Biochemist: The target is ribosome-binding factor A from Bacillota: MKKVRTDRISEEIKRELAQIVPGRIKDPRVTGLVSITAVEVTNDLSYAKVYVTRYGNQTQEEKDSLLKGLEKASGFIRGELGKNIKIRHVPQLLFTLDTSLEYGAKIDSLINKVKEPKDESNNGHSEDN

The starting minibinder is: SDIEELKRYVDRFKKAFESAKELLEIKKKSDDEDAKEEIKILKEEMNYFRKYIRKGEKALEEQ

Structure prediction before any mutation:
């Protein structure tokens, strides 16, 4: 089976979850500005790892509560997916927080690493010009 | 590599920016009393993402 098809299924699931999760879940733990940032589906479609974030300041306890609410709602969410996506088997949903969005400092660190020529200079690479 | 990791983080921020923008458009159409504060939060988050997207893209172009 082509890898391209599983990537397209992941994108389709992400698009549908972006409609379902912020707007159709009635669990009070799943409130606020919730967003789906990525979906990763296994090749056999058994599991989908769903990365979520919620905008705004919140405690770790509130973040954990979001995940618990999403887990509680997973049967409902899978039912809604099955209505809108043309796949034989709706994968089990594994929700996780996308913490990478909280770290602009990580991007700053990576920028500094790619701009510094020291690793290349230390290896004797020419810097003529 | 650090360049590939930088590309991955920039891409995640781009996706977060687009998701926040979609929510912002929904909230702009709402008459809900909470919508004004939610719009402020979304705009602040979008500015945060845009800042680092621009920094990351500039750094990648200079490589």
């Amino acid at each position: 089976m082509k890898k391209v098809r599983t990537d397209r299924i992941s994108e389709e699931i992400k698009r549908e979850l972006a409609q379902i999760v912020p707007g159709r879940i009635k669990d009070p733990r799943v409130t606020g500005l919730v967003s789906i940032t990525a979906v990763e589906v296994t090749n056999d479609l058994s599991y989908a790892k769903v990365y979520v974030t919620r905008y705004g300041n919140q405690t770790q306890e509130e973040k954990d509560s979001l995940l618990k609410g999403l887990e509680k709602a997973s049967g409902f969410i899978r039912g809604e997916l099955g209505k809108n996506i043309k796949i034989r088997h709706v994968p089990q949903l594994l929700f996780t927080l996308d913490t990478s969005l909280e770290y602009g400092a990580k991007i700053d660190s990576l920028i500094n690493k790619v701009k510094e020529p020291k690793d290349e200079s230390n290896n004797g690479h020419s810097e003529d010009n | 590599s650090d360049i590939e990791e930088l590309k991955r983080y920039v891409d995640r921020f781009k996706k977060a920016f687009e998701s926040a923008k979609e929510l912002l458009e929904i909230k702009k159409k709402s008459d809900d009393e909470d919508a004004k504060e939610e719009i402020k939060i979304l705009k602040e988050e979008m500015n945060y993402f845009r800042k680092y997207i621009r920094k990351g893209e500039k750094a990648l172009e200079e490589q």

Structural biologist: However plausible they seem, the structures and binding effects here are predictions, not measurements.

Biochemist: Tighter or looser binding after p.Lys15Leu with p.Ala16Asn?

Structural biologist: Tighter, by prediction, so this becomes the current lead. Binder Asn16 keeps alanine's backbone hydrogen bond to target Tyr55 and trades contact with Leu101 for Thr37, while its amide hydrogen-bonds to Asp98. Binder position 15 still only grazes the target. The added bond may help, but neither mutation is isolated.

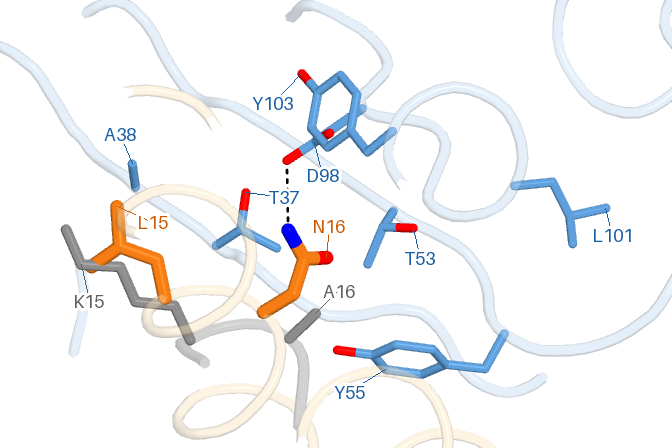
Mutations p.Lys15Leu and p.Ala16Asn, old side chains gray and new ones orange, near target Thr37, Tyr55 and Asp98 in blue. Throughout, dashed lines are the polar contacts of just the one model drawn; a bond that most other predictions lack is treated as absent in the text.

Biochemist: Is p.Tyr52Lys worth synthesizing if my goal is tighter binding?

Structural biologist: No, it is predicted to bind worse. Binder Tyr52 lies against target Gly104, Ile107 and Asp108, hydrogen-bonding to the last. Lysine makes a salt bridge to Asp108 but loses Ile107, so here the charge seems not to repay the lost ring.

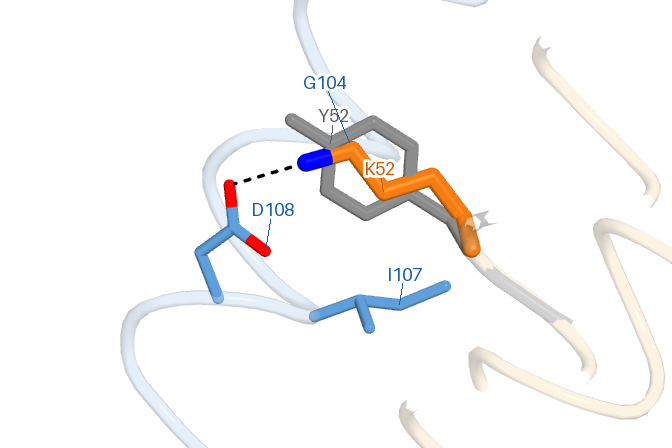
Mutation p.Tyr52Lys beside target Gly104, Ile107 and Asp108.

Biochemist: Does the p.Phe49Ile variant bind more tightly than the current lead?

Structural biologist: Yes, in the model, and it takes over as lead. Binder residue 49 moves from target Tyr55 and Ser100 to Leu101, which binder Phe13 also regains. The smaller, branched side chain may fit better against that leucine.

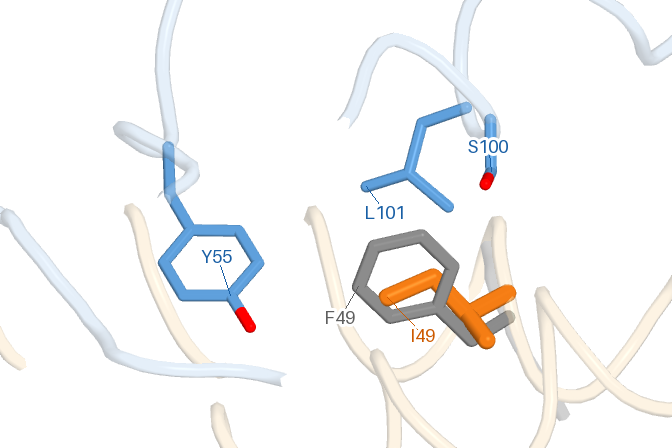
Mutation p.Phe49Ile with target Tyr55, Ser100 and Leu101.

Biochemist: Would p.Ile26Met hurt the binder's grip?

Structural biologist: No, predicted binding holds steady, and the lead stays. Isoleucine skims target Ala18 and Gln19, and methionine adds only a glancing touch on Pro22.

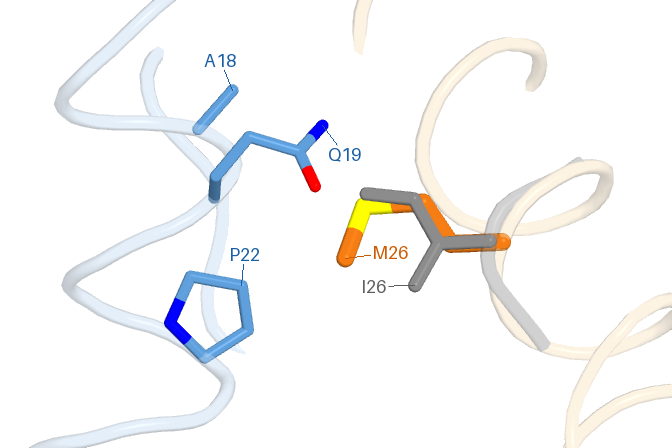
Mutation p.Ile26Met near target Ala18, Gln19 and Pro22.

Biochemist: Tighter or looser after p.Tyr48Ile?

Structural biologist: Neither, really, as computed, so it is not kept. Binder Tyr48 hydrogen-bonds to the backbone of target Leu101, whereas isoleucine makes no lasting contact. That bond appears dispensable.

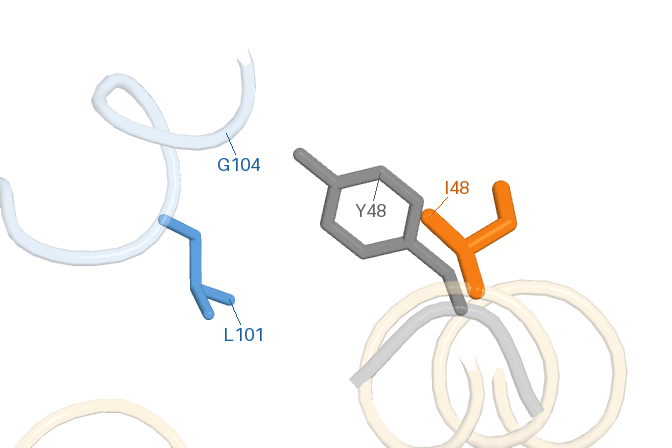
Mutation p.Tyr48Ile near target Leu101 and Gly104.

Biochemist: Is p.Leu6Ile with p.Tyr9Val worth making?

Structural biologist: No, expect weaker binding. Binder Ile6 keeps target Leu110 and Ile111 and adds Val114. But binder Tyr9 spans target Tyr103, Lys106, Ile107 and Leu110, and valine reaches only Ile107. Losing that broad cover is a plausible cause, though either mutation could contribute.

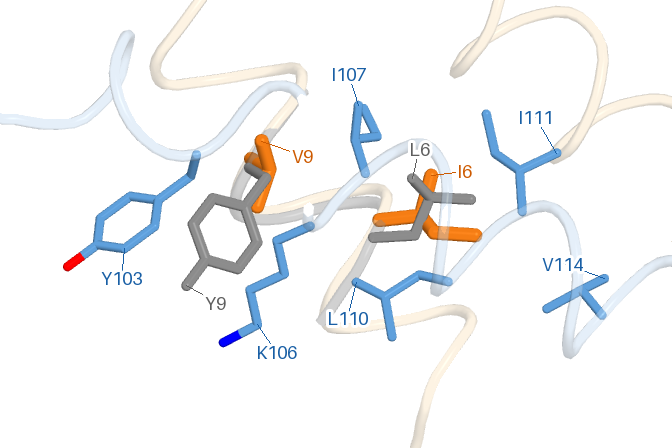
Mutations p.Leu6Ile and p.Tyr9Val along target Tyr103, Ile107, Leu110 and Ile111.

Biochemist: Does p.Asn16Gly bind more tightly than the current lead?

Structural biologist: No, modelled binding is weaker. Glycine retains the backbone hydrogen bond to target Tyr55 but loses the bond to Asp98 and the contact with Leu101 that asparagine makes in this lead. The side chain seems to matter, and glycine may also destabilize the helix.

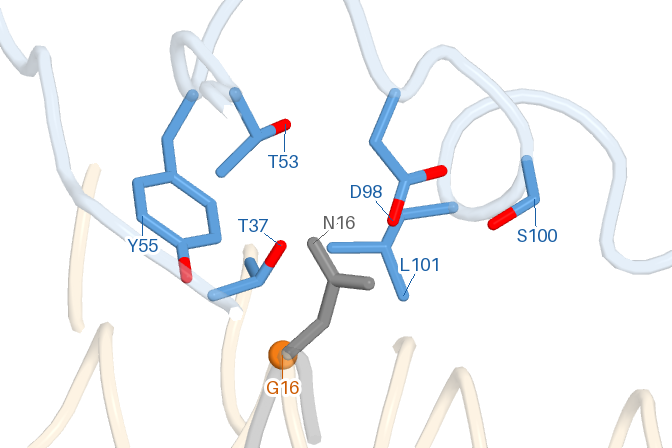
Mutation p.Asn16Gly with target Tyr55, Asp98 and Leu101.

Biochemist: Would p.Leu23Phe with p.Glu45Leu hurt the grip?

Structural biologist: Yes, predicted binding falls sharply. Binder Phe23 keeps target Pro22 and Leu33 but loses Tyr55. Binder Leu45 gains target Leu101 but forfeits glutamate's hydrogen bond to the Gly56 backbone. Backbone bonds from binder Ser19 and Ala20 to target Ser35 and Tyr55 also vanish, suggesting a poorly seated helix, though the blame cannot be divided.

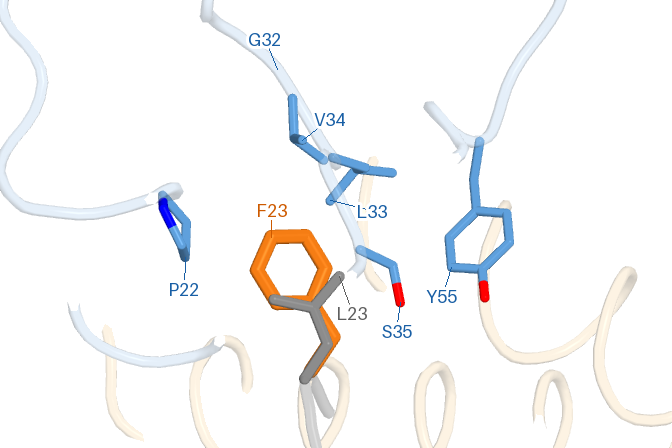
Mutation p.Leu23Phe beside target Pro22, Leu33 and Tyr55.

Biochemist: Tighter or looser after p.Arg12Thr?

Structural biologist: Much looser, by prediction. Binder Arg12 rests against target Ser100, while threonine scarcely reaches Ser100 or Asp98. Binder Ser19 also loses its backbone bond to target Ser35. Arginine's length and its positive charge near that aspartate probably both count.

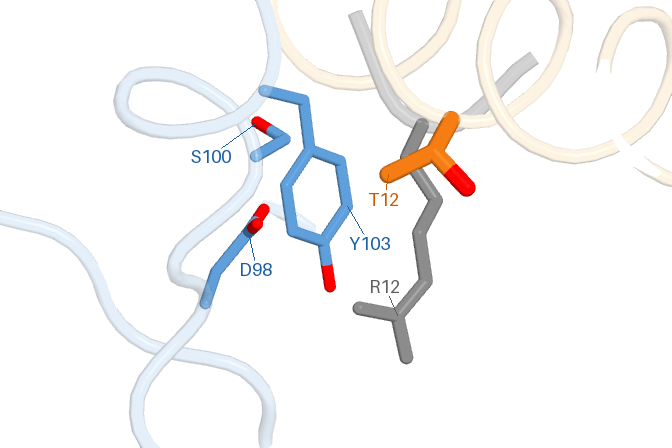
Mutation p.Arg12Thr near target Asp98, Ser100 and Tyr103.

Biochemist: Is p.Leu6Tyr worth synthesizing?

Structural biologist: No, it is expected to bind worse. Binder Leu6 nestles against target Leu110 and Ile111, but tyrosine finds no stable contact, and binder Asp2 and Ile3 let go too. The ring may be too bulky to fit against this target helix.

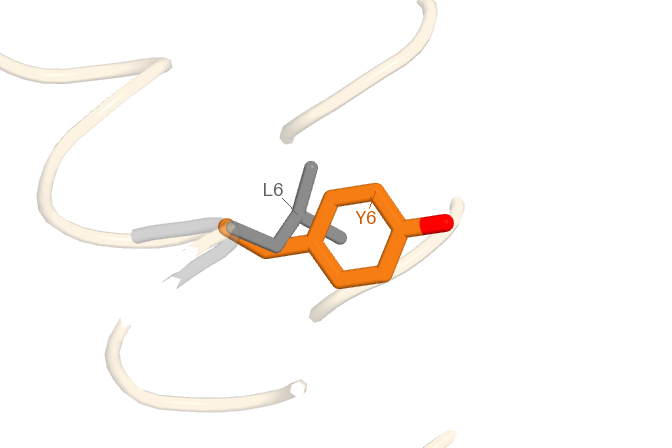
Mutation p.Leu6Tyr, with the old binder laid onto the new pose and no target residue close enough to draw.

Biochemist: Does p.Ser19Ala with p.Glu22Asn bind more tightly than the current lead?

Structural biologist: Yes, computed binding improves, and both are carried forward. Binder Ala19 keeps the backbone bond to target Ser35 and contact with Thr37, but loses serine's bond to the Ile36 backbone. Binder Asn22 gives up glutamate's salt bridge with target Lys14. These losses don't explain the gain, and neither mutation can be credited alone.

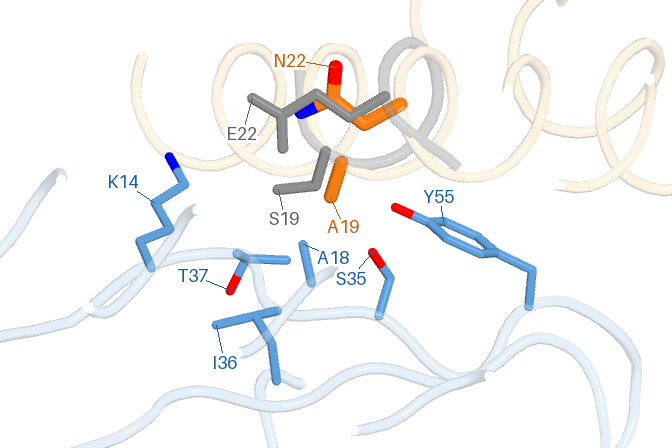
Mutations p.Ser19Ala and p.Glu22Asn with target Lys14, Ser35, Ile36 and Thr37.

Biochemist: Would p.Ile26Met with p.Tyr52Lys hurt the grip?

Structural biologist: No, it is predicted to hold steady, so the lead stands. Binder Met26 now settles against target Gln19 and Pro22, while binder Lys52 again trades target Ile107 for a salt bridge with Asp108. Methionine may offset lysine's earlier cost, but the lead has also changed since then.

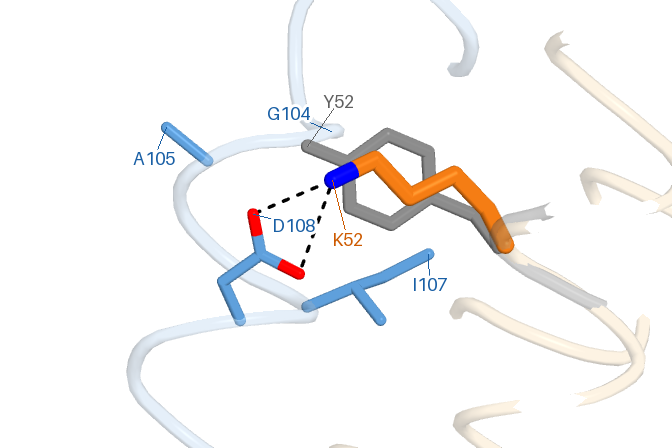
Mutation p.Tyr52Lys facing target Gly104, Ile107 and Asp108.

Biochemist: Tighter or looser after p.Leu42Ile with p.Gly56Met?

Structural biologist: Neither, in the model, and the pair is dropped. Binder Ile42 keeps target Leu33 but loses Tyr55. Binder Met56 reaches target Ile107 and Ile111, where glycine offers almost nothing. The effects may cancel, or both may be small.

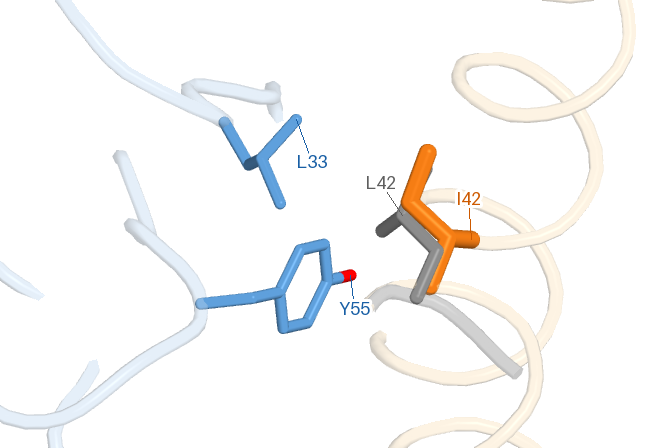
Mutation p.Leu42Ile beside target Leu33 and Tyr55.

Biochemist: Is p.Tyr9Phe with p.Arg12Trp worth making?

Structural biologist: No, predicted binding is far worse. Binder Phe9 keeps tyrosine's partners. Binder Trp12 meets target Thr37, Thr53 and Tyr103, but sacrifices the salt bridge arginine makes with Asp98 in this lead. Binder Asn16 also loses target Asp98 and Leu101. Disruption around the aspartate seems the likelier cause, although the mutations aren't separated.

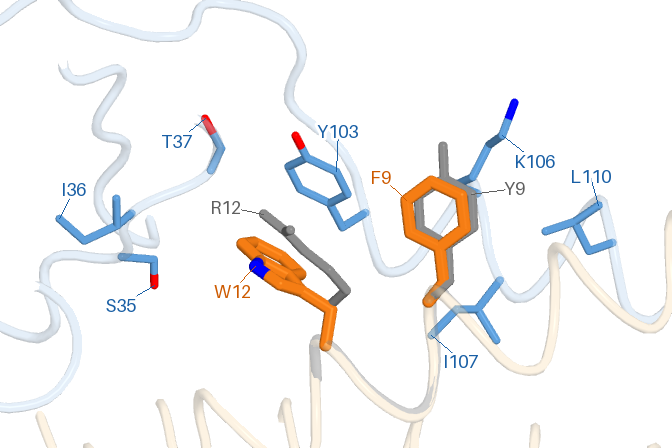
Mutations p.Tyr9Phe and p.Arg12Trp near target Thr37, Tyr103 and Ile107, with the old binder laid onto the new pose.

Biochemist: Does p.Asp2Glu with p.Leu24Val bind more tightly than the current lead?

Structural biologist: No, computed binding is essentially unchanged, so neither is kept. Either acid at binder position 2 touches target Leu110 and Lys113, and neither side chain at binder position 24 consistently engages the target.

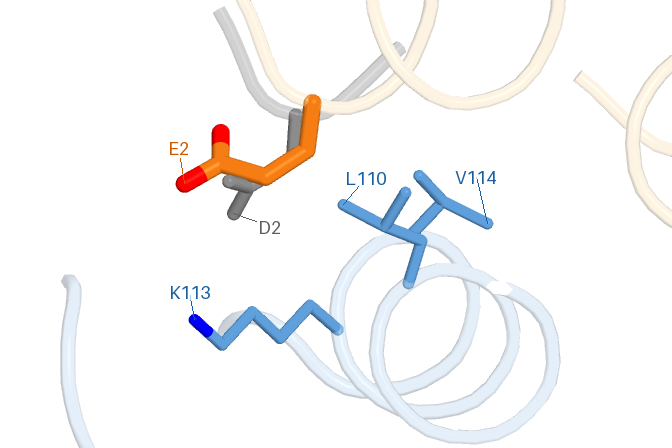
Mutation p.Asp2Glu with target Leu110, Lys113 and Val114.

Biochemist: Would p.Leu6Lys with p.Glu45Leu hurt the grip?

Structural biologist: Yes, severely, by prediction. Binder Lys6 loses leucine's hold on target Ile107, Leu110 and Ile111, and binder Asp2 and Ile3 detach. Binder residue 45 still touches target Tyr55. A charge probably suits that hydrophobic patch poorly, though p.Glu45Leu may add to the damage.

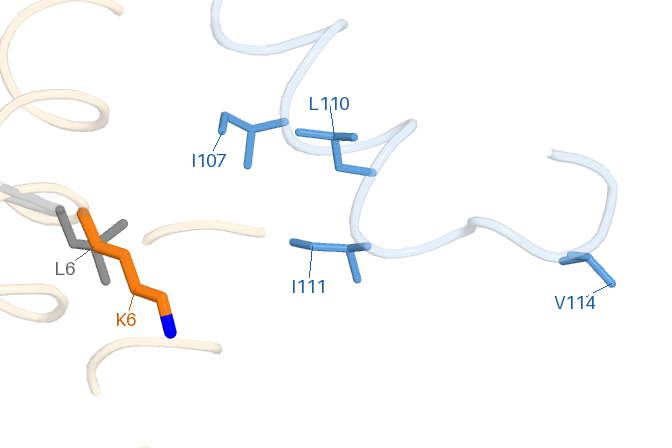
Mutation p.Leu6Lys near target Ile107, Leu110 and Ile111.

Biochemist: Tighter or looser after p.Ile26Met alone on this lead?

Structural biologist: Neither, really, as modelled, so isoleucine stays. Methionine turns a faint touch on target Pro22 into a fuller contact, apparently too peripheral to help by itself.

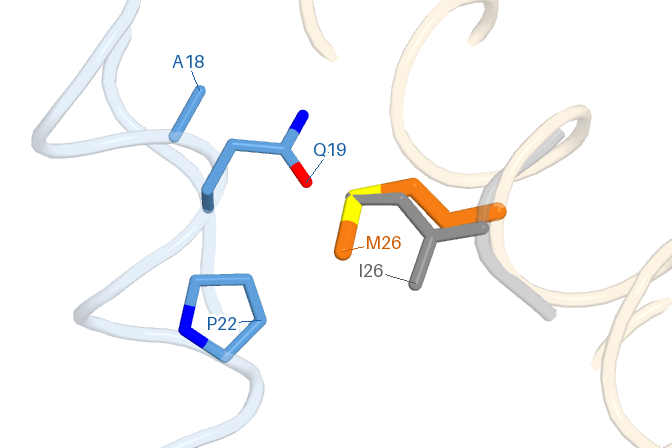
Mutation p.Ile26Met beside target Ala18, Gln19 and Pro22.

Biochemist: Is p.Leu6Lys with p.Ile49Phe worth synthesizing?

Structural biologist: No, expect much weaker binding. Binder Lys6 retains only target Leu110, and binder Asp2 and Ile3 again lose their hold. Binder Phe49 returns from target Leu101 to Tyr55 and Ser100. Both probably cost something, since one puts charge on a hydrophobic surface and the other reverses an earlier gain.

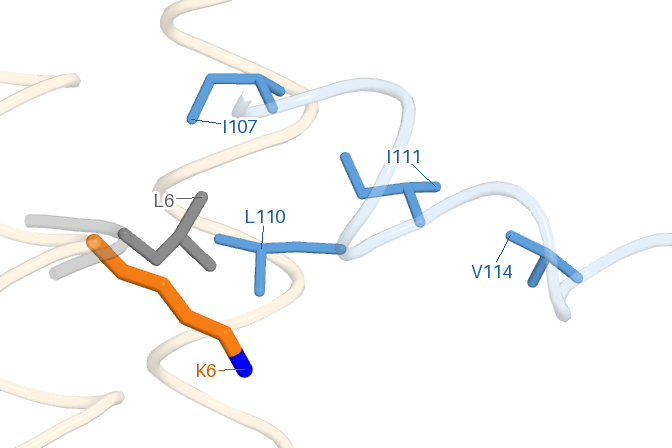
Mutation p.Leu6Lys with target Ile107, Leu110, Ile111 and Val114.

Biochemist: Which design is best overall?

Structural biologist: The current lead, carrying p.Lys15Leu, p.Ala16Asn, p.Ser19Ala, p.Glu22Asn and p.Phe49Ile. It is predicted to bind far better than the start, with a confidently modelled interface: SDIEELKRYVDRFKLNFEAAKNLLEIKKKSDDEDAKEEIKILKEEMNYIRKYIRKGEKALEEQ

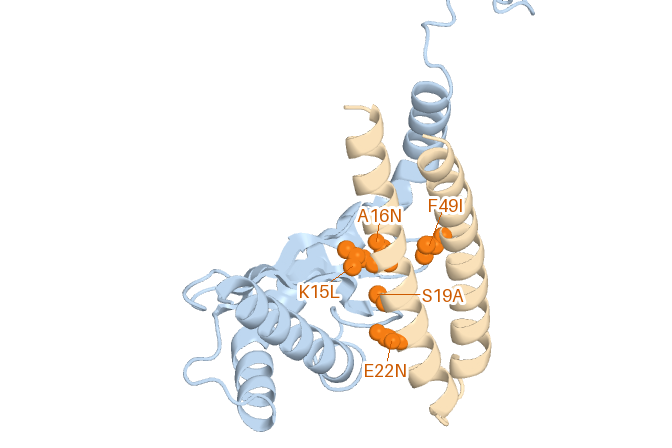
The whole final complex, target pale blue and binder pale orange, with side chains that differ from the start as orange spheres.

Biochemist: So what does this target want from a binder?

Structural biologist: The predictions favor hydrophobic cover for the target helix bearing Ile107, Leu110 and Ile111, with leucine at binder position 6 and probably aromatic rings at 9 and 52. Around target Asp98 they favor polar partners, the long, positive Arg12 and the hydrogen-bonding Asn16 of the binder. Beside target Leu101, isoleucine does better than phenylalanine at binder position 49. The best model also has small binder residues, Ala19 and Ala20, making backbone bonds to target Ser35 and Tyr55, while binder Leu23 and Leu42 cover target Leu33 and Tyr55.

On the binder, the predictions argue against tyrosine or lysine at 6, threonine or tryptophan at 12, glycine at 16, valine at 9, and phenylalanine at 23 with leucine at 45, though several of these appear only in pairs. Changes at binder positions 2, 24, 26 and 48 seem to matter little, and an extra contact alone does not assure tighter predicted binding.